# Nanobody mutations against UPF0235 protein CMH81_03230

The target is UPF0235 protein CMH81_03230 from Nitrospirales.

Target sequence: MGRPLVATSQNSTIVTVRVLPRSSHDKICGVVDGIIRLRVSAPPVDGKANARCITLLSKELGIPVSAVQIMRGERSRVKLLRIQGMSEHEIFTKLE

Starting nanobody, numbered sequentially like the target: QVQLQESGGGLVQAGDSLRLSCTTSGSTFSITRMGWFRQAPGEEREFGASILVSGYTKYADSVKGRFTISRDNAKNTVYLQMNSLKAEDTAVYYCAASLDGGFSVPGDVDYWGQGTQVTVSS

Modelled complex:
Amino acid sequence: MGRPLVATSQNSTIVTVRVLPRSSHDKICGVVDGIIRLRVSAPPVDGKANARCITLLSKELGIPVSAVQIMRGERSRVKLLRIQGMSEHEIFTKLE
Amino acid sequence: QVQLQESGGGLVQAGDSLRLSCTTSGSTFSITRMGWFRQAPGEEREFGASILVSGYTKYADSVKGRFTISRDNAKNTVYLQMNSLKAEDTAVYYCAASLDGGFSVPGDVDYWGQGTQVTVSS
């Protein structure tokens, strides 16, 4: 049991992520028509790709990995994620 | 493996409203984006409106502000509320579903409904 985590924003935002064909490094590729596009150095349908997507988004958004959850598409190149503590506008603005 | 069933089309006068519905059945968990294309006589199918599984919506410029797309996840149904209809809105409206989320051109669509006619008389 840790210290109370005070969240002044209770935003829980659902986002759609498309994992593009893999590359040598993990990278956010932008937002197109409401879909966050990214590449990771694992096959898009691999379980390792999931962990890399979470880590990449956590890093780029400046939020803890625990604030990023995969809700659907663990074995799919299109994944539905929940992001806590940020609005859709904040997320998209930071990832553009 | 996905079936789309549209309803709600018809003949109305300019200025009227209509609400289209599209119910999905089959392997619906794989659908990323749904929405509507429309095809006027002698024209190609064109993008009208779409909604992502995340809730993000997009509209063609020609319908923005007049049409509203929404979703009822419990009923696997997508709605298109069409207000302030114009003669130019006369078309066959096709429900469409995309597995990878592409929705800009007909070639992006994986599943189509049979279409429902909307006719707007002036």

Every structure and binding outcome here is a computed prediction, not a measurement.

## Trial 1: S54R

S54R, in the nanobody's CDR2, is predicted to diminish binding sharply relative to the starting design, our initial baseline. The serine rests against target strand residues I14 and V15 and hydrogen-bonds to T16. With arginine there is no reliable model of the complex, so new contacts cannot be read. A long, charged side chain probably fits poorly against this close, largely nonpolar surface.

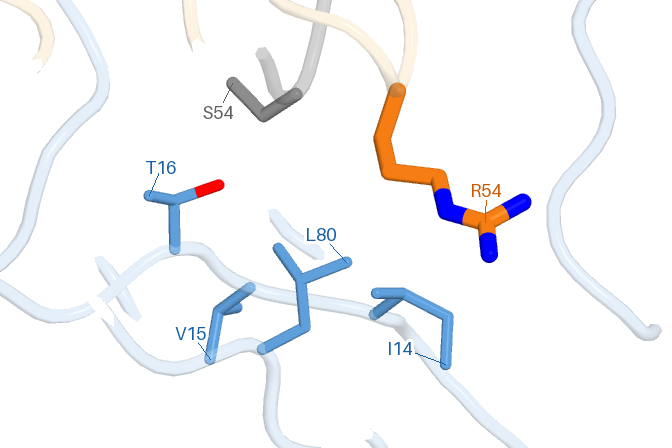
S54R beside target I14, V15, T16 and L80, with the old side chain in gray, the new one in orange and target residues in blue. Only one of the repeated predictions is pictured each time, with dashes for its possible hydrogen bonds; the text follows the consensus of the predictions, so the two can differ.

## Trial 2: L52E

With L52E, also in CDR2, computed binding goes down steeply. The leucine lies against the target's G34 and I35, where a loop meets a strand, and the glutamate variant has no dependable placement. The likely cost is trading hydrophobic contact for a carboxylate that prefers water, close to the target's already negative D33.

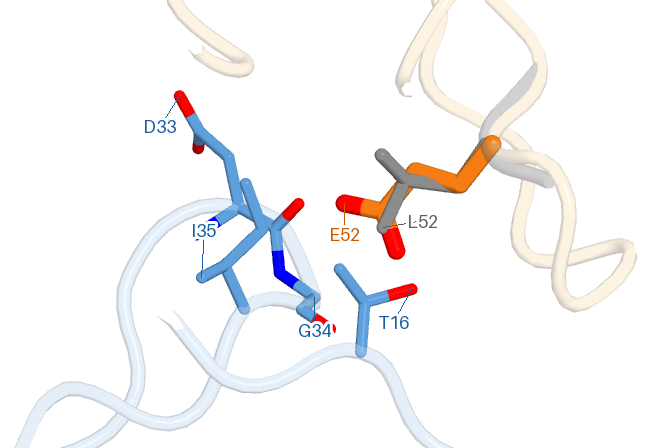
L52E, overlaid on the earlier design's pose, with target T16, D33, G34 and I35.

## Trial 3: S54K

S54K is predicted to diminish binding greatly. Serine's contacts with target I14, V15 and T16 give way to an uncertain arrangement of the two chains. Lysine is slimmer than arginine but still long and positive, so the two results together suggest that this spot tolerates length or charge poorly.

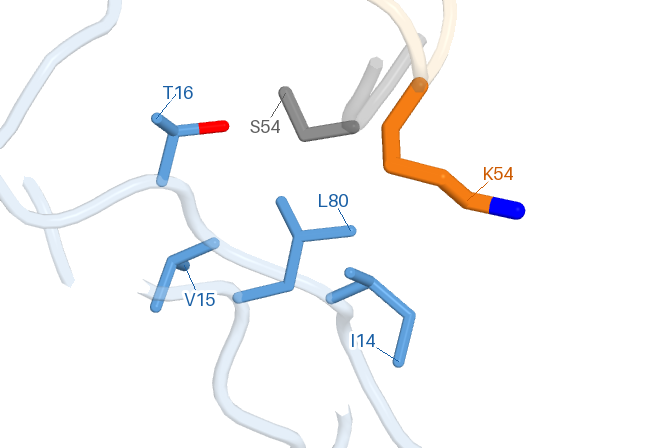
S54K near target I14, V15, T16 and L80.

## Trial 4: R33K

R33K, in CDR1, sends computed binding far down. The nanobody's R33 leans on the target's D33 (the shared number is a coincidence) and hydrogen-bonds to its backbone. Lysine keeps the positive charge, yet yields no trustworthy complex. Charge alone is evidently insufficient, and arginine's reach and flat, hydrogen-donating guanidinium group may be what matter.

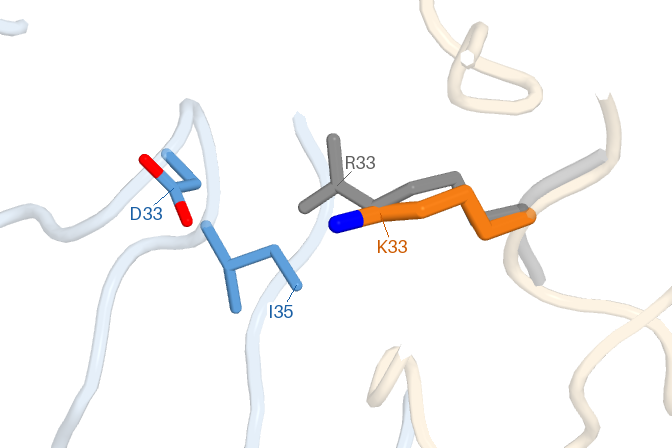
R33K with target D33 and I35.

## Trial 5: G101N

Computed binding for G101N, in CDR3, goes down by a wide margin. The glycine only grazes target I35, and with asparagine the nanobody cannot be placed with confidence. A residue with little contact can still matter: glycine takes up minimal room and allows backbone angles that other residues resist. Either property could be important here.

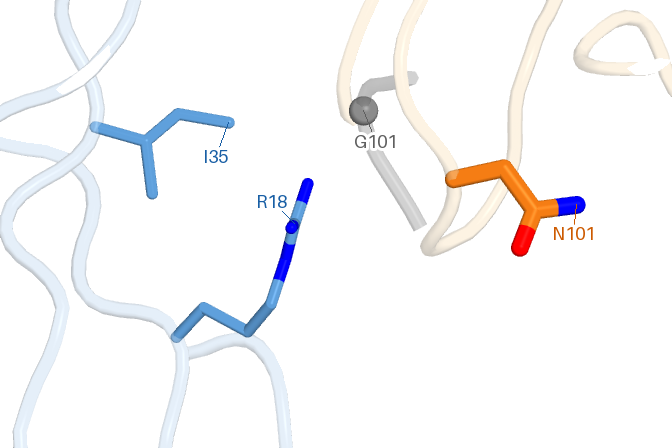
G101N, superimposed on the earlier design's pose, near target R18 and I35.

## Trial 6: Y56G

Y56G, in CDR2, is predicted to diminish binding severely. The tyrosine spans the target's loop residues D33 and G34 and its helix residue F92. Glycine removes the whole side chain, and no convincing binding arrangement remains. This suggests that the broad aromatic surface helps hold the nanobody in place.

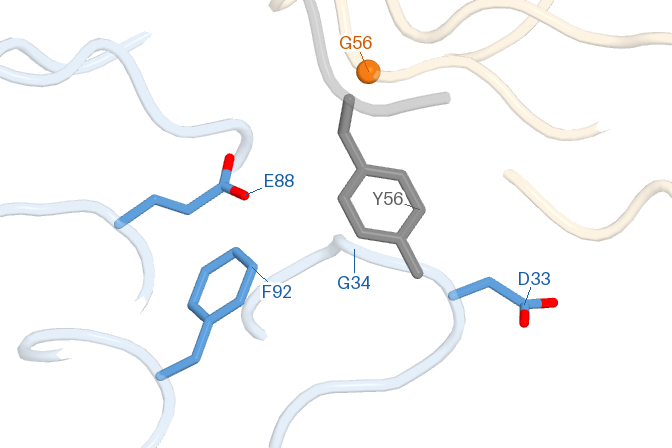
Y56G with target D33, G34, E88 and F92.

## Trial 7: Y56W

Y56W is predicted to boost binding. Tryptophan meets the same target residues as tyrosine: D33, G34 and F92. The gain therefore is not explained by new partners, but the larger ring system may cover the existing ones more fully. Flat rings suit both the exposed backbone of a glycine and the side chain of a phenylalanine. Y56W is carried forward in the new baseline.

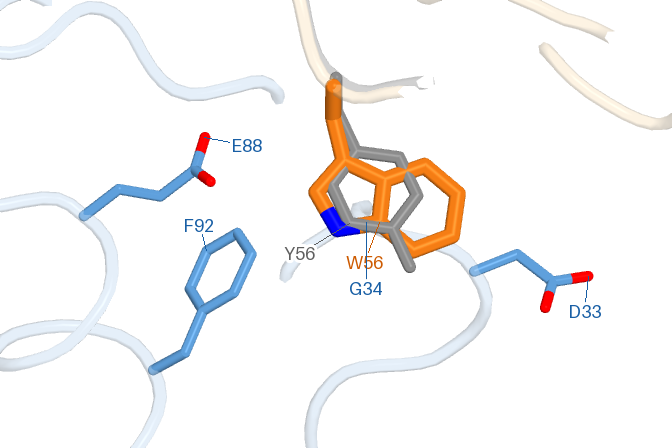
Y56W alongside target D33, G34, E88 and F92.

## Trial 8: S54G

When S54G is added, computed binding goes up. In the W56 baseline, the serine touches target I14 and V15 but no longer shows its hydrogen bond to T16. Glycine merely brushes I14, while the nanobody's neighboring V53 regains a contact with target L80 that it had in the starting design. Removing a hydroxyl with no clear partner may let CDR2 settle more comfortably. The baseline becomes Y56W+S54G.

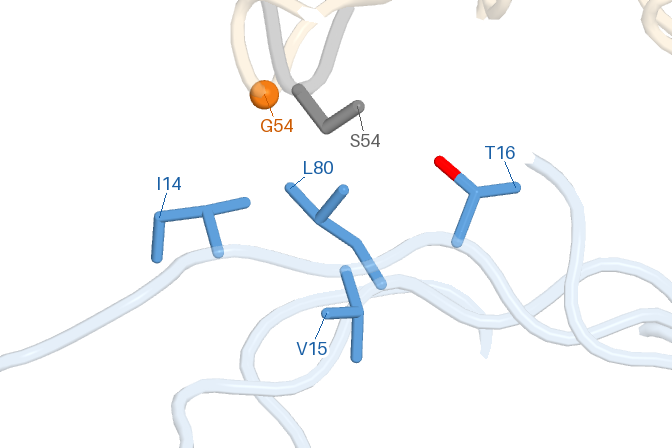
S54G next to target I14, V15, T16 and L80.

## Trial 9: G101A

G101A makes computed binding go down. Alanine presses on target I35, which glycine only skims, but the nanobody's L52 loses its own contact with I35. The added methyl group may displace a more useful partner or strain the CDR3 backbone. A new contact has to be weighed against what it disturbs, and the baseline keeps G101.

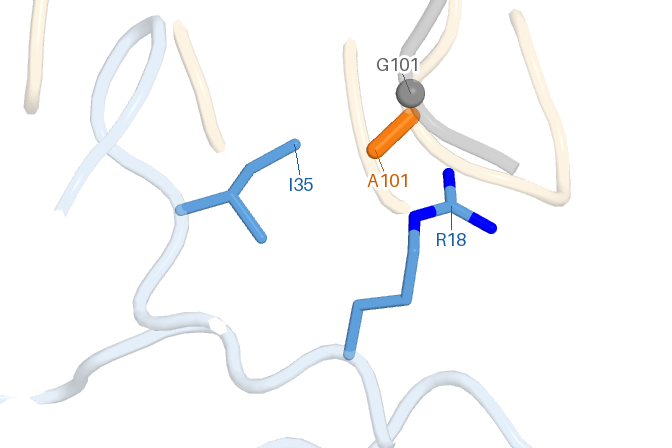
G101A beside target R18 and I35.

## Trial 10: R33Q

R33Q is predicted to diminish binding drastically. Arginine again lies against target D33 and bonds to its backbone, whereas the glutamine variant has no well-defined position on the target. Glutamine can donate hydrogen bonds but is shorter and neutral. Since lysine also fares badly, the site seems to need arginine's particular combination of length, shape and charge.

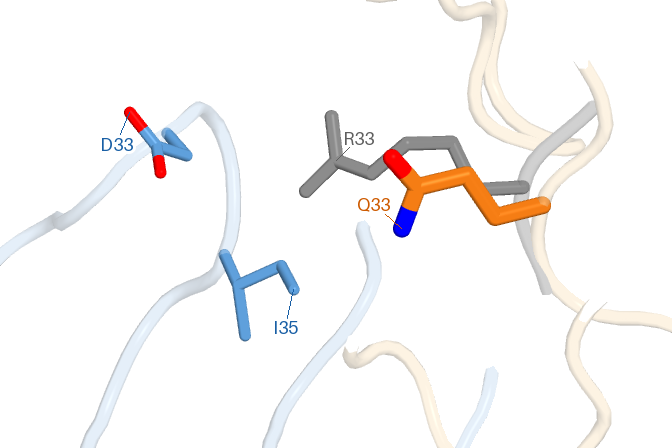
R33Q near target D33 and I35.

## Trial 11: G54A

With G54A, computed binding goes up. Where glycine makes only a glancing contact with target I14, alanine sits against both I14 and V15. Its methyl group plausibly restores the fit that serine offered without bringing back the polar hydroxyl. The same glycine-to-alanine change lowers predicted binding at position 101, so its value depends on the surroundings. The baseline is now Y56W+S54A relative to the start.

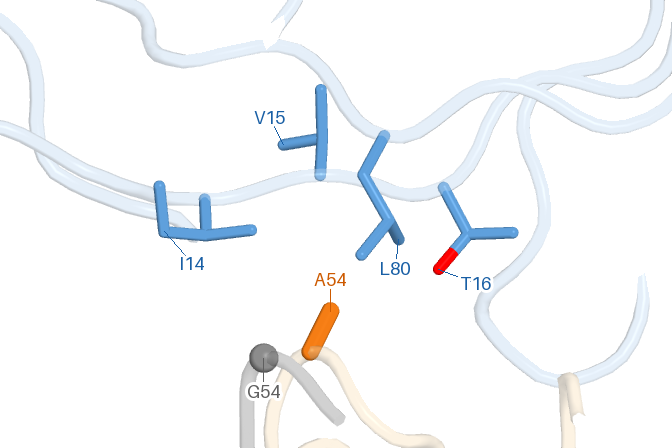
G54A with target I14, V15, T16 and L80.

## Trial 12: W56R

For W56R, computed binding goes down heavily. Tryptophan covers target D33, G34 and F92, while arginine leaves the complex unresolved. A positive side chain might look attractive with the target's acidic D33 and E88 nearby. However, a flexible, charged chain is probably a poor substitute for a rigid aromatic face.

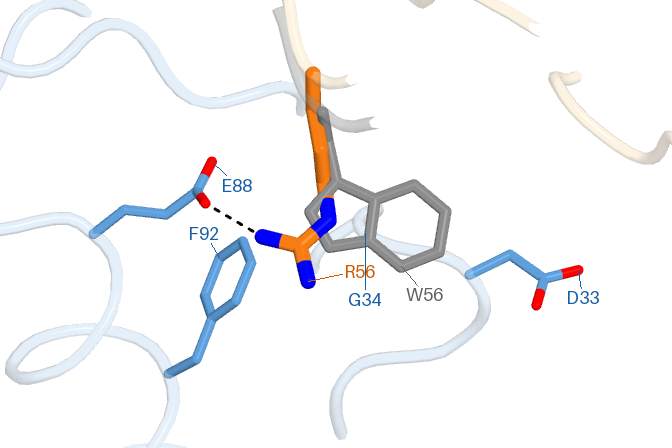
W56R among target D33, G34, E88 and F92.

## Trial 13: S30F

S30F, in CDR1, leaves computed binding about the same. Serine has only a marginal contact with target R72, and phenylalanine makes no consistent contact with the target. The position seems to lie at the rim of the interface, where extra hydrophobic bulk finds nothing to cover. The baseline retains S30.

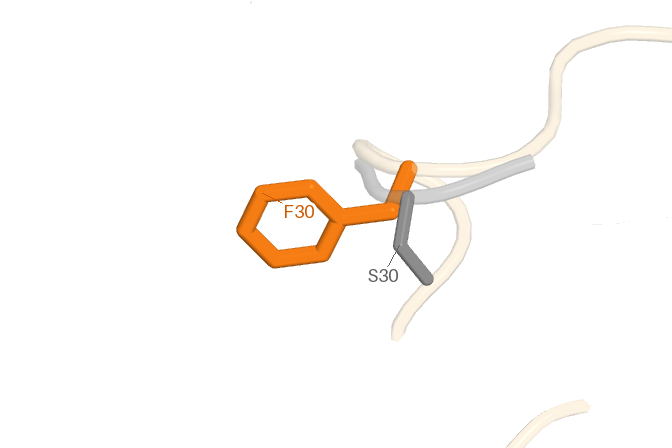
S30F, with no target residue close enough to be drawn.

## Trial 14: W56D

W56D is predicted to diminish binding dramatically. The ring's contacts with target D33, G34 and F92 are replaced by an unreliable model. Aspartate could be repelled by the target's D33 and E88, but glycine and arginine also do badly here. The simplest explanation common to all of them is the loss of the aromatic ring.

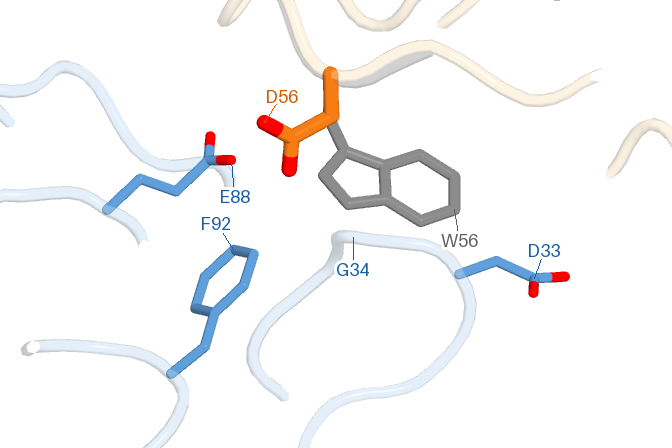
W56D, laid over the earlier design's pose, with target D33, G34, E88 and F92.

## Trial 15: A54R

After A54R, computed binding goes down a long way. Alanine nestles against target I14 and V15, and arginine once more prevents a credible placement. The result echoes S54R, now with W56 present, so the improvement at position 56 does not appear to offset a large, charged residue at 54.

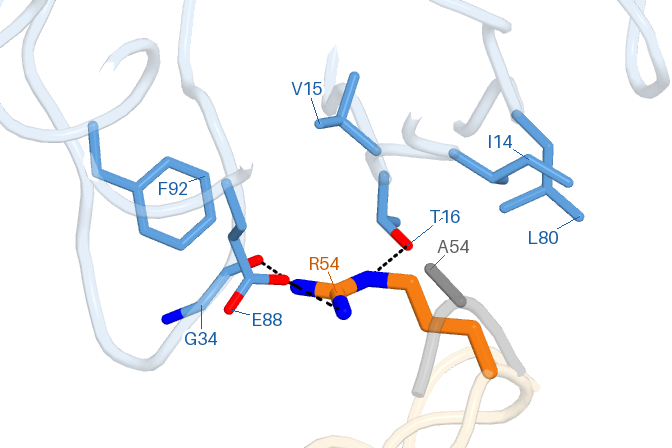
A54R with target I14, V15, T16, G34, L80, E88 and F92.

## Trial 16: D100E

D100E, in CDR3, leaves computed binding essentially unchanged. In this baseline, the aspartate has a backbone hydrogen bond with target R18 and a salt bridge with the target's loop residue R77. Glutamate keeps the salt bridge but loses the hydrogen bond. This suggests that the charge pairing tolerates an extra methylene group, though the contacts do not show why the lost bond costs so little. D100 stays.

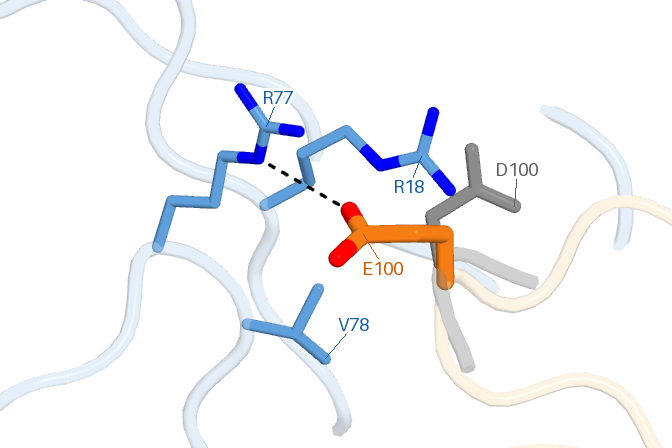
D100E near target R18, R77 and V78.

## Trial 17: G101T

G101T is predicted to diminish binding. Glycine lightly touches target R18 and I35, whereas threonine makes fuller contact with both and reaches V78. The nanobody's F29 also gains side-by-side contact with target R72. These additions do not explain the decline. As with asparagine and alanine, a side chain here may crowd the interface or restrict the loop's backbone, and the mutation is not kept.

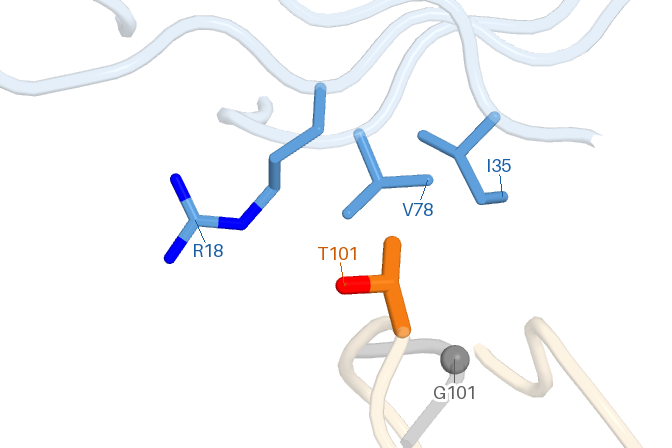
G101T with target R18, I35 and V78.

## The resulting design

The best design overall carries Y56W+S54A. Its computed binding is far above that of the start, and its interface is modelled with confidence.

Final sequence: QVQLQESGGGLVQAGDSLRLSCTTSGSTFSITRMGWFRQAPGEEREFGASILVAGWTKYADSVKGRFTISRDNAKNTVYLQMNSLKAEDTAVYYCAASLDGGFSVPGDVDYWGQGTQVTVSS

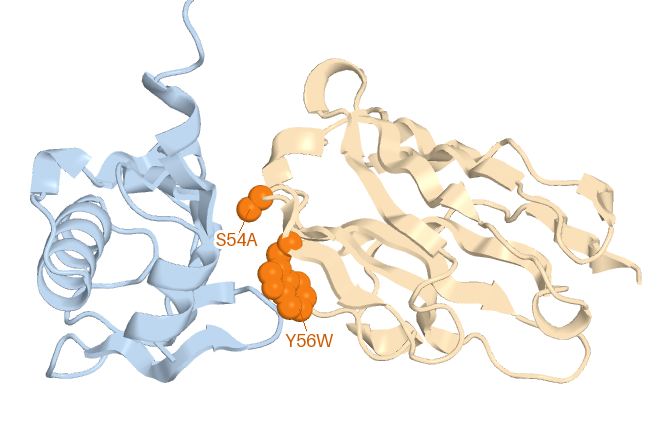
The whole final complex, with the target in pale blue, the nanobody in pale orange and the side chains at Y56W and S54A as orange spheres.

## What this target wants from a binder

In CDR2, the predictions favor a large aromatic residue at 56, with tryptophan ahead of tyrosine, to cover target D33, G34 and F92. At 54 they favor a small, nonpolar residue against target I14 and V15, with alanine ahead of glycine and glycine ahead of serine. Hydrophobic L52 is worth keeping against target G34 and I35, although glutamate is the only alternative tried.

In CDR1, they favor arginine at 33 for its hydrogen bond to the backbone of target D33. In CDR3, they favor glycine at 101, while either aspartate or glutamate at 100 can pair with target R77.

Other nanobody residues support the modelled interface but are untested by mutation. F29 and I31 make backbone hydrogen bonds with target R72, T32 rests against target V78, and K58 forms a salt bridge with target D33.

The predictions argue against charged residues at 52, 54 and 56, removing the ring at 56, lysine or glutamine at 33, and adding a side chain at 101, even one that makes more contact. Extra bulk at 30 brings no predicted benefit.